# Fitting a nanobody to a mycobacterial oxidoreductase

A protein surface that mixes aromatic and aliphatic side chains with charges and exposed backbone poses a chemical problem. Covering its nonpolar groups releases water, but burying its polar groups can be costly unless they find new partners. The target here, an LLM class flavin-dependent oxidoreductase from Mycobacteriales, presents such a surface across a helix, a strand and neighbouring loops.

Target sequence: MAKTSTGLRFPAKVGVWWNSEPWPIREAQAIAKDIEAMGFGSLFMPEGGGKDALIESAAFLAATDRLVVGTGIANIHFRIPLPAETGARTLAALYLGRFVLGLGVSHAPTWSRCSKVRTASR

Starting nanobody sequence: QVQLVESGGGLVQAGGSLTLSCVASGRTESILGMGWFRQAPGKEREFVAAITWADGYTNYADSVKGRFTISRDDAKNTVYLQMNSLKPEETAVYYCAALAMIEVGGTDTPKFYWGQGTQVTVSS

Predicted starting complex, target first:
Amino acid sequence: MAKTSTGLRFPAKVGVWWNSEPWPIREAQAIAKDIEAMGFGSLFMPEGGGKDALIESAAFLAATDRLVVGTGIANIHFRIPLPAETGARTLAALYLGRFVLGLGVSHAPTWSRCSKVRTASR
Amino acid sequence: QVQLVESGGGLVQAGGSLTLSCVASGRTESILGMGWFRQAPGKEREFVAAITWADGYTNYADSVKGRFTISRDDAKNTVYLQMNSLKPEETAVYYCAALAMIEVGGTDTPKFYWGQGTQVTVSS
Repeated sequence: MAKTSTGLRFPAKVGVWWNSEPWPIREAQAIAKDIEAMGFGSLFMPEGGGKDALIESAAFLAATDRLVVGTGIANIHFRIPLPAETGARTLAALYLGRFVLGLGVSHAPTWSRCSKVRTASR
Repeated sequence: QVQLVESGGGLVQAGGSLTLSCVASGRTESILGMGWFRQAPGKEREFVAAITWADGYTNYADSVKGRFTISRDDAKNTVYLQMNSLKPEETAVYYCAALAMIEVGGTDTPKFYWGQGTQVTVSS
């Protein structure tokens, strides 16, 4: 599928926010496949220290075909700028238009409370 | 905590039509989307069609696009699959599925719920 001029592609308007940290990664990958099969366009996860958000994003991207995967959000205190940039660039290059890096220092109450269906925002 | 009941299966000649229904009950407010999968004897279960609950976005397997239509009735927590121009290779048990957010150990997680299945037989 051709990438848009904005660099991001959302196959559907509706996405899922899910705190996947407590789950074994293989089970989380199966859930990501199920989310994609049901027609959701994106999956976002938090980073609270239970898993590396970039490695988990890579696992979700590898297990899916069209799903946009992103951090909502990756904690800026867990990486210095260079590894954060190079990791995100590596995922973006490998999975064109399918990875979003969200960064922050505080939890996002809106994201936490929207663990149900959420439209991927502009 | 979500129960799904399918109906509408049966025997139909090739080229014919059937409509499947699936009614969800229980904790239906947690449903993110519903859809249909099918399984022929000796084969793995495969995706057929799905509809998201929030905005009604539909998704179809390539093999059924243009012939099958999924729709929903939010008030009845019901999803329908209209199957037209049926082919013998579409003989299978059709399963309703729902993706719902449930709480496990204090954390919400998506989980699939499945109905018991309804047999569709397409004779040549």

All structures and binding outcomes below come from computational prediction, and none has been measured experimentally. Residues are numbered sequentially along each chain, without an antibody numbering scheme. Every mutation is in the binder, and each variant is compared with the parent sequence, meaning the best design so far. Mutations carry forward only where stated.

## CDR3 and CDR2 across the strand and helix

The first variant carries Met101→Arg in CDR3, where methionine only grazes target Trp17. Predicted binding is essentially unchanged. Arginine forms a hydrogen bond to the Trp17 backbone, while binder Tyr57 loses one to the backbone of target Pro11, so gain and loss may cancel.

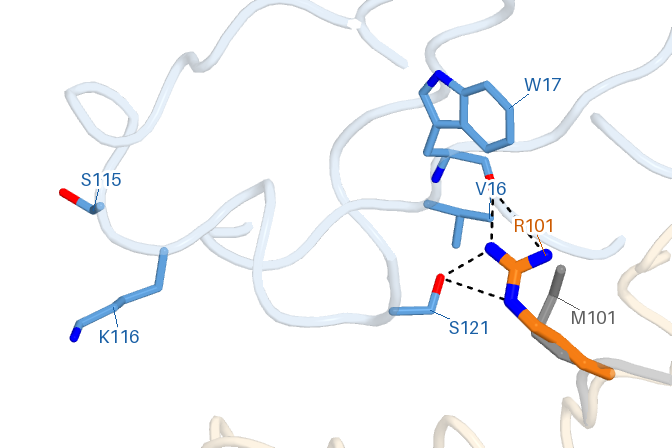
Met101→Arg near target Val16, Trp17 and Lys116, with the old side chain gray, the new one orange and target residues blue. Each close-up shows one of several predicted models, with close polar atoms joined by dashes; only those that persist from model to model count as bonds in the text.

Ala50→Val enlarges a CDR2 residue that rests against target Met38. The variant is predicted to bind worse, and it cannot be placed reliably on the target. Valine branches close to the backbone, and there may be no room for its extra methyl groups.

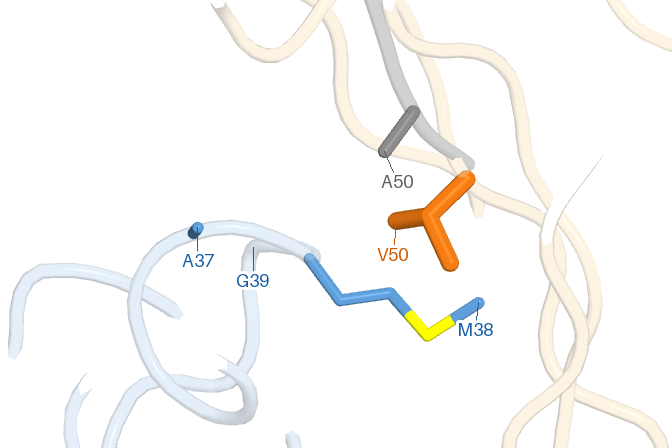
Ala50→Val beside target Ala37, Met38 and Gly39.

Phe112→Glu replaces a CDR3 ring lying against target Asp34 and Met38. The result is a poorer predicted binder, with no dependable bound arrangement. Glutamate probably both removes nonpolar cover from Met38 and repels the negatively charged Asp34.

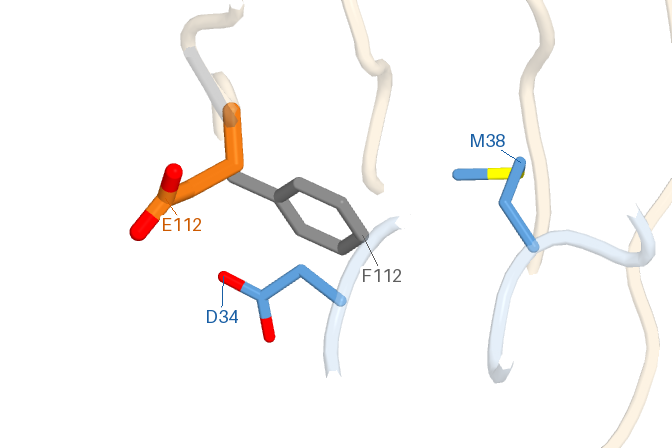
Phe112→Glu, laid onto the parent's pose, with target Asp34 and Met38.

Met34→Thr in CDR1 and Thr52→Ile in CDR2 come together. Binder Met34 just brushes target Met38, while Thr52 contacts target Phe40. This variant is predicted to bind better, and both mutations enter the parent sequence. Thr34 remains marginal, but Ile52 reaches target Val14, Met38 and Phe40. The gain comes despite loss of the bond between binder Tyr57 and target Pro11. Wider hydrophobic packing is a plausible cause, although neither mutation is tested alone.

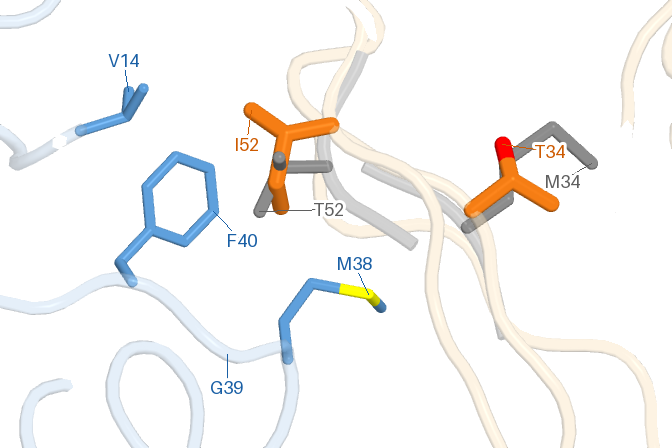
Thr52→Ile and Met34→Thr with target Val14, Met38, Gly39 and Phe40.

## CDR3 along the target strand

Pro110→Leu changes a residue touching target Trp18 and Ile31. The variant is a better predicted binder and becomes the parent sequence. Leucine keeps Trp18 and trades Ile31 for target Val16 and Lys116. Among several other shifts, binder framework residues Phe37 and Phe47 gain contacts with target Asp34 and Met38, respectively. Leucine's reach, together with release of proline's backbone constraint, may let the loop settle more comfortably.

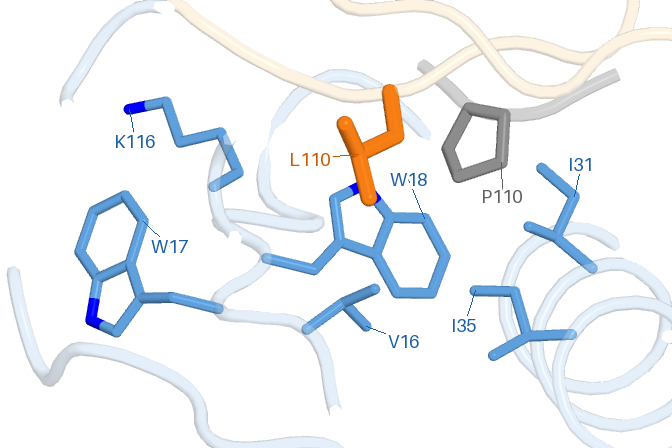
Pro110→Leu among target Val16, Trp18, Ile31 and Lys116.

Leu110→Tyr puts a ring where leucine meets target Val16, Trp18 and Lys116. It is predicted to bind far worse. Tyrosine lies along target Val16, Trp17 and Trp18, and its backbone hydrogen-bonds to Trp18. However, binder Asp55, Leu99 and Val104 lose their respective contacts with target Val14, Ile35 and Pro22. The rigid ring may fit locally at the expense of the wider interface.

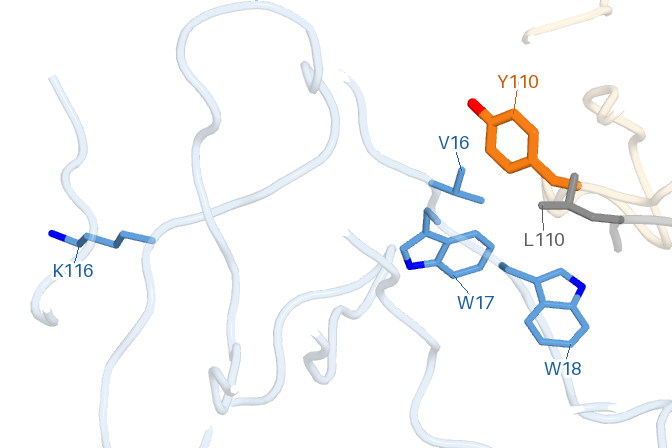
Leu110→Tyr against target Val16, Trp17, Trp18 and Lys116.

## The patch around target Met38 and Phe40

Leu99→Asp alters a CDR3 side chain in contact with target Ile35 and Phe40. This is a much poorer predicted binder, for which no convincing complex emerges. A carboxylate here would probably have to shed water without receiving a polar partner in return.

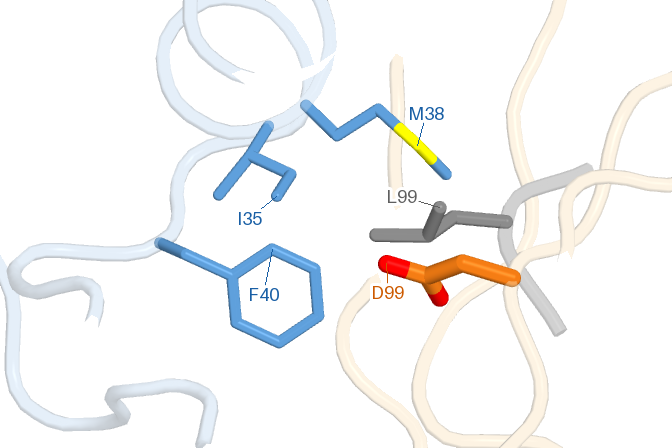
Leu99→Asp near target Ile35, Met38 and Phe40.

Ala50→Phe returns to the methyl group beside target Met38. The variant is predicted to bind far worse, and its placement is uncertain. Together with the valine result, this suggests a space too tight for added bulk, even when that bulk is hydrophobic.

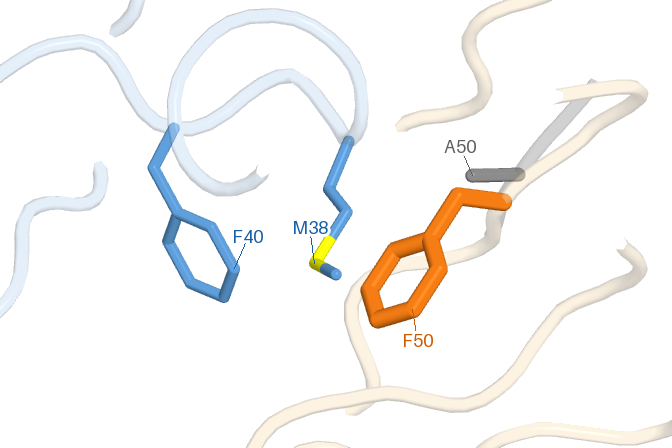
Ala50→Phe with target Met38 and Phe40.

Leu99→Arg brings a positive charge to the position facing target Ile35 and Phe40. Predicted binding is again far worse, with no trustworthy pose. Since both charges fare badly, the likely requirement is a nonpolar side chain to match these nonpolar neighbours.

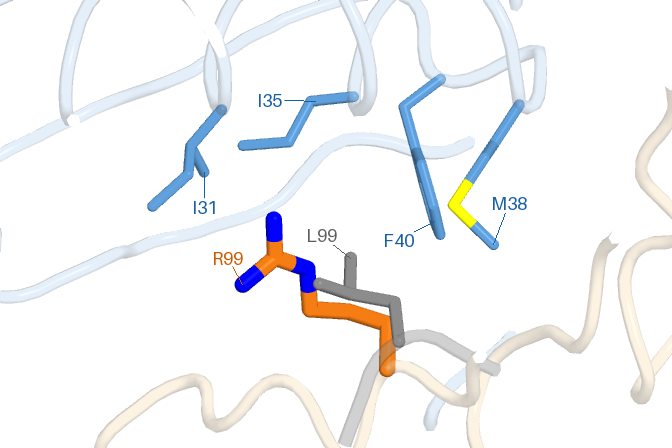
Leu99→Arg among target Ile31, Ile35, Met38 and Phe40.

Phe112→Tyr adds a hydroxyl to a ring that now spans target Ile31, Asp34, Ile35 and Met38. The variant is a far poorer predicted binder. Tyrosine hydrogen-bonds to the Asp34 backbone but leaves both isoleucines, and binder Thr109 loses its hydrogen bond to target Trp18. Accommodating the hydroxyl seems to pull the ring from its hydrophobic seat, so even a conservative substitution can be costly.

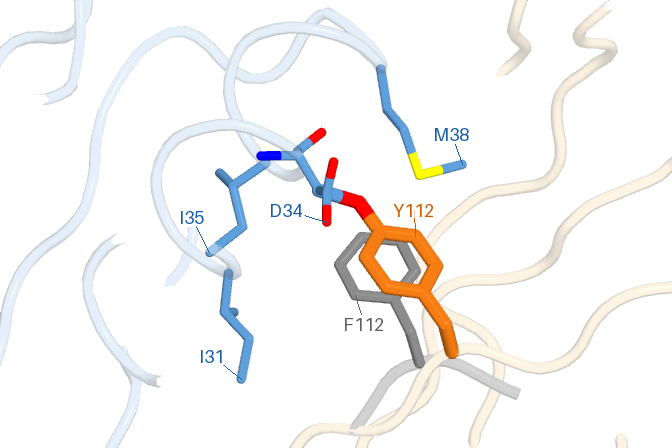
Phe112→Tyr beside target Ile31, Asp34, Ile35 and Met38.

## The three CDRs and the target's flanking loops

Leu32→Phe changes a CDR1 residue that touches target Val117. It is predicted to bind worse. Phenylalanine finds no stable partner, and binder Ile52 loses target Val14. The flat ring may be unable to occupy the space that suits leucine.

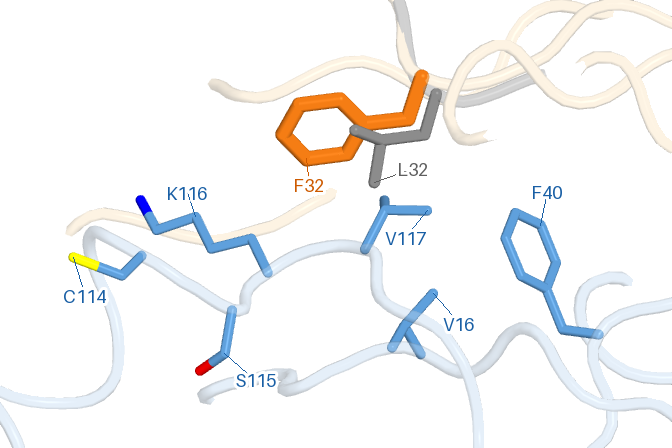
Leu32→Phe near target Val16, Phe40 and Val117.

The next variant pairs Tyr57→Phe with Leu110→Lys. Tyr57 only skims target Gly39, while Leu110 contacts target Val16, Trp18 and Lys116. Predicted binding stays about level, so the parent sequence stands. Phe57 settles against Gly39, and Lys110 keeps Val16 and Trp18 while hydrogen-bonding to the target Trp17 backbone and, through its own backbone, to Trp18. Some packing elsewhere is lost. Lysine's flexible hydrocarbon stem may stand in for leucine, though the two mutations could also offset each other.

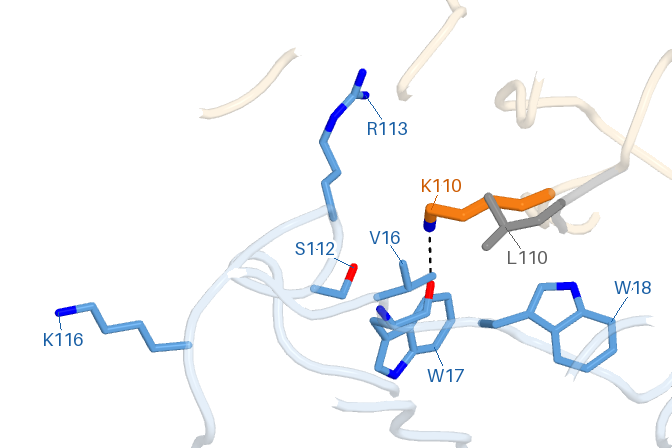
Leu110→Lys with target Val16, Trp17, Trp18 and Lys116.

Ala50→Ser and Asp55→Thr alter CDR2 residues touching target Met38 and Val14, respectively. The pair is predicted to bind much worse. Serine keeps Met38 and hydrogen-bonds to its backbone, but Thr55 scarcely reaches Val14. Binder Ala54 also loses Val14, and binder Asn59 loses target Gly39. The new bond apparently cannot compensate for a loosened CDR2, but either mutation could be responsible.

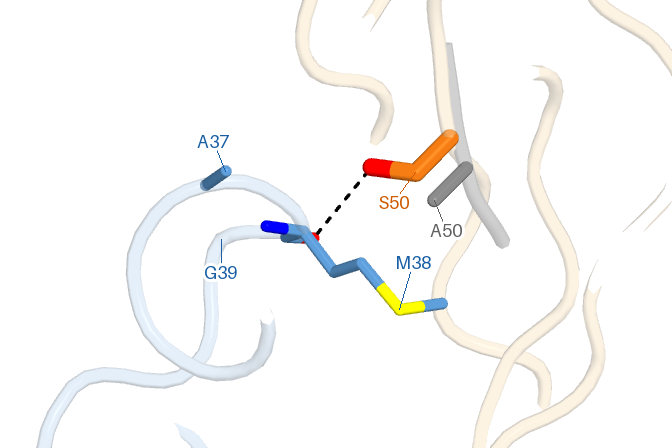
Ala50→Ser beside target Ala37, Met38 and Gly39.

## The helix face and its neighbours

Met101→Leu accompanies Phe112→Lys. In the parent sequence, Met101 lies against target Cys114 and Lys116, and Phe112 covers the target helix. The variant is a much poorer predicted binder. Leu101 has no persistent contact, while Lys112 forms a salt bridge with target Asp34 but gives up Ile31, Ile35 and Met38. Binder Phe37 and Phe47 lose helix contacts too. An ion pair may be a poor exchange for this packing, although the mutations' effects cannot be separated.

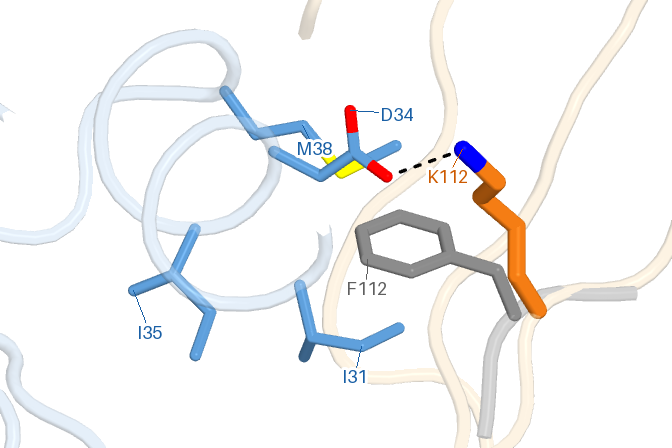
Phe112→Lys against target Ile31, Asp34, Ile35 and Met38.

Asp55→Thr and Phe112→Tyr together change the contacts with target Val14 and the same helix face. This variant is predicted to bind far worse and yields no reliable complex to inspect. Tyr112 alone is already strongly unfavourable, so it may be explanation enough, and the share of Thr55 remains unknown.

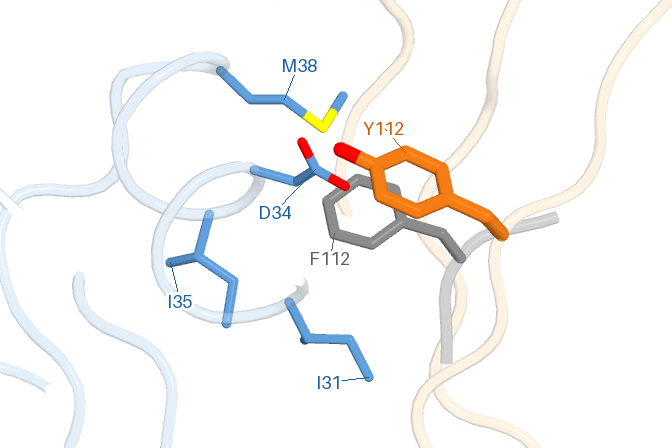
Phe112→Tyr with target Ile31, Asp34, Ile35 and Met38.

## The loops on either side of the strand

Met101→Phe replaces the side chain beside target Cys114 and Lys116. The variant is predicted to bind about as well as the parent sequence and is not retained. Phenylalanine makes no lasting target contact, which suggests that methionine's contacts here contribute little.

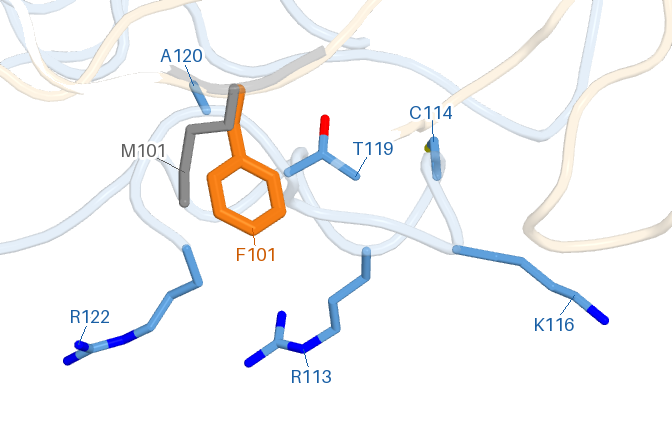
Met101→Phe near target Arg113, Cys114 and Lys116.

Thr109→Asn changes a CDR3 residue that hydrogen-bonds to target Trp18 and the Asn19 backbone and touches target Pro22 and Trp23. The variant is predicted to bind better and becomes the parent sequence. Asparagine keeps the Asn19 backbone bond and rests against that residue, giving up the other contacts. Binder Leu32 moves from target Val117 to Phe40, while binder Leu99 and Val104 lose target Ile35 and Pro22, respectively. These contacts do not clearly explain the gain.

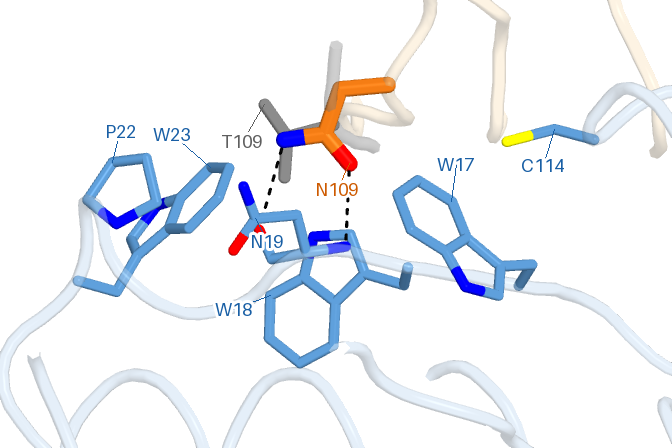
Thr109→Asn among target Trp18, Asn19, Pro22 and Trp23.

Asp55→Tyr enlarges a residue that now only brushes target Lys13 and Val14. The result is a poorer predicted binder. Tyrosine contacts target Val14 and Arg118, while binder Tyr57 shifts from target Gly39 to Lys13. That displacement, or the loss of a negative charge near basic target residues, may outweigh the added packing.

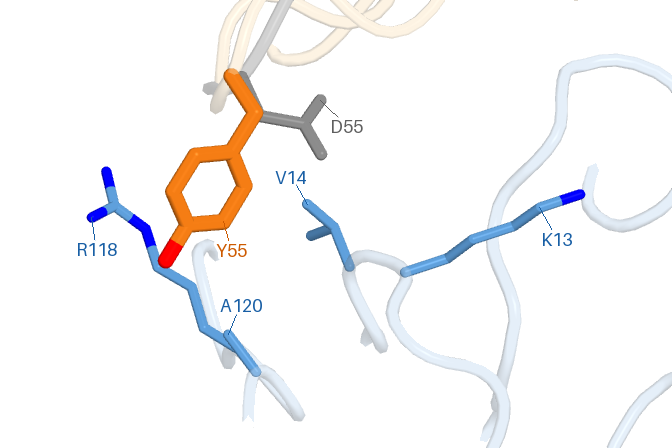
Asp55→Tyr beside target Lys13, Val14 and Arg118.

## The whole interface

The best design overall carries Met34→Thr, Thr52→Ile, Thr109→Asn and Pro110→Leu. It is predicted to bind far better than the starting nanobody, and its interface is modelled with confidence.

Final sequence: QVQLVESGGGLVQAGGSLTLSCVASGRTESILGTGWFRQAPGKEREFVAAIIWADGYTNYADSVKGRFTISRDDAKNTVYLQMNSLKPEETAVYYCAALAMIEVGGTDNLKFYWGQGTQVTVSS

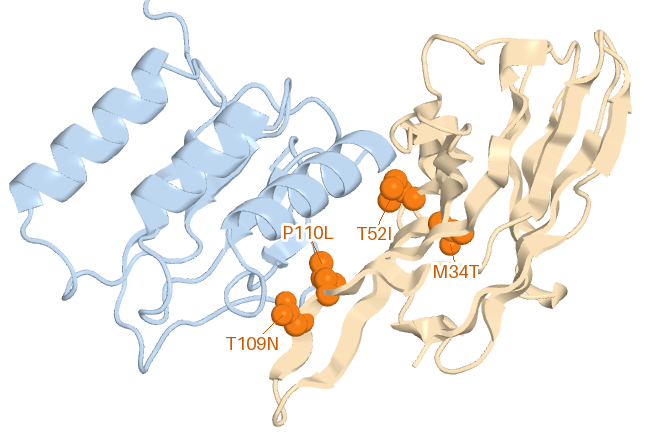
The final complex, with the target pale blue, the binder pale orange and side chains that differ from the start shown as orange spheres.

The predictions favor closely fitted nonpolar cover over the target helix and Phe40. On the binder, that means phenylalanine at 112 across target Ile31, Asp34, Ile35 and Met38, leucine at 99 against Phe40, and a small alanine at 50 beside Met38. Isoleucine at 52, introduced alongside Thr34, extends the cover to target Val14. The binder framework also takes part: Phe37 and Phe47 lie on the helix, and Arg45 forms a salt bridge with target Asp34.

Along the strand, the predictions favor a flexible side chain with an aliphatic stem, such as leucine, at binder position 110 against target Val16 and Trp18, with asparagine at 109 bonding to the target Asn19 backbone. Binder position 101 is more permissive, accepting arginine or phenylalanine.

The binder changes they disfavor are charge at 99, charge or a hydroxyl at 112, extra bulk at 50, and the aromatic replacements tried at 32, 55 and 110. On this surface, a new hydrogen bond or salt bridge is not expected to help if it comes at the cost of the surrounding hydrophobic fit.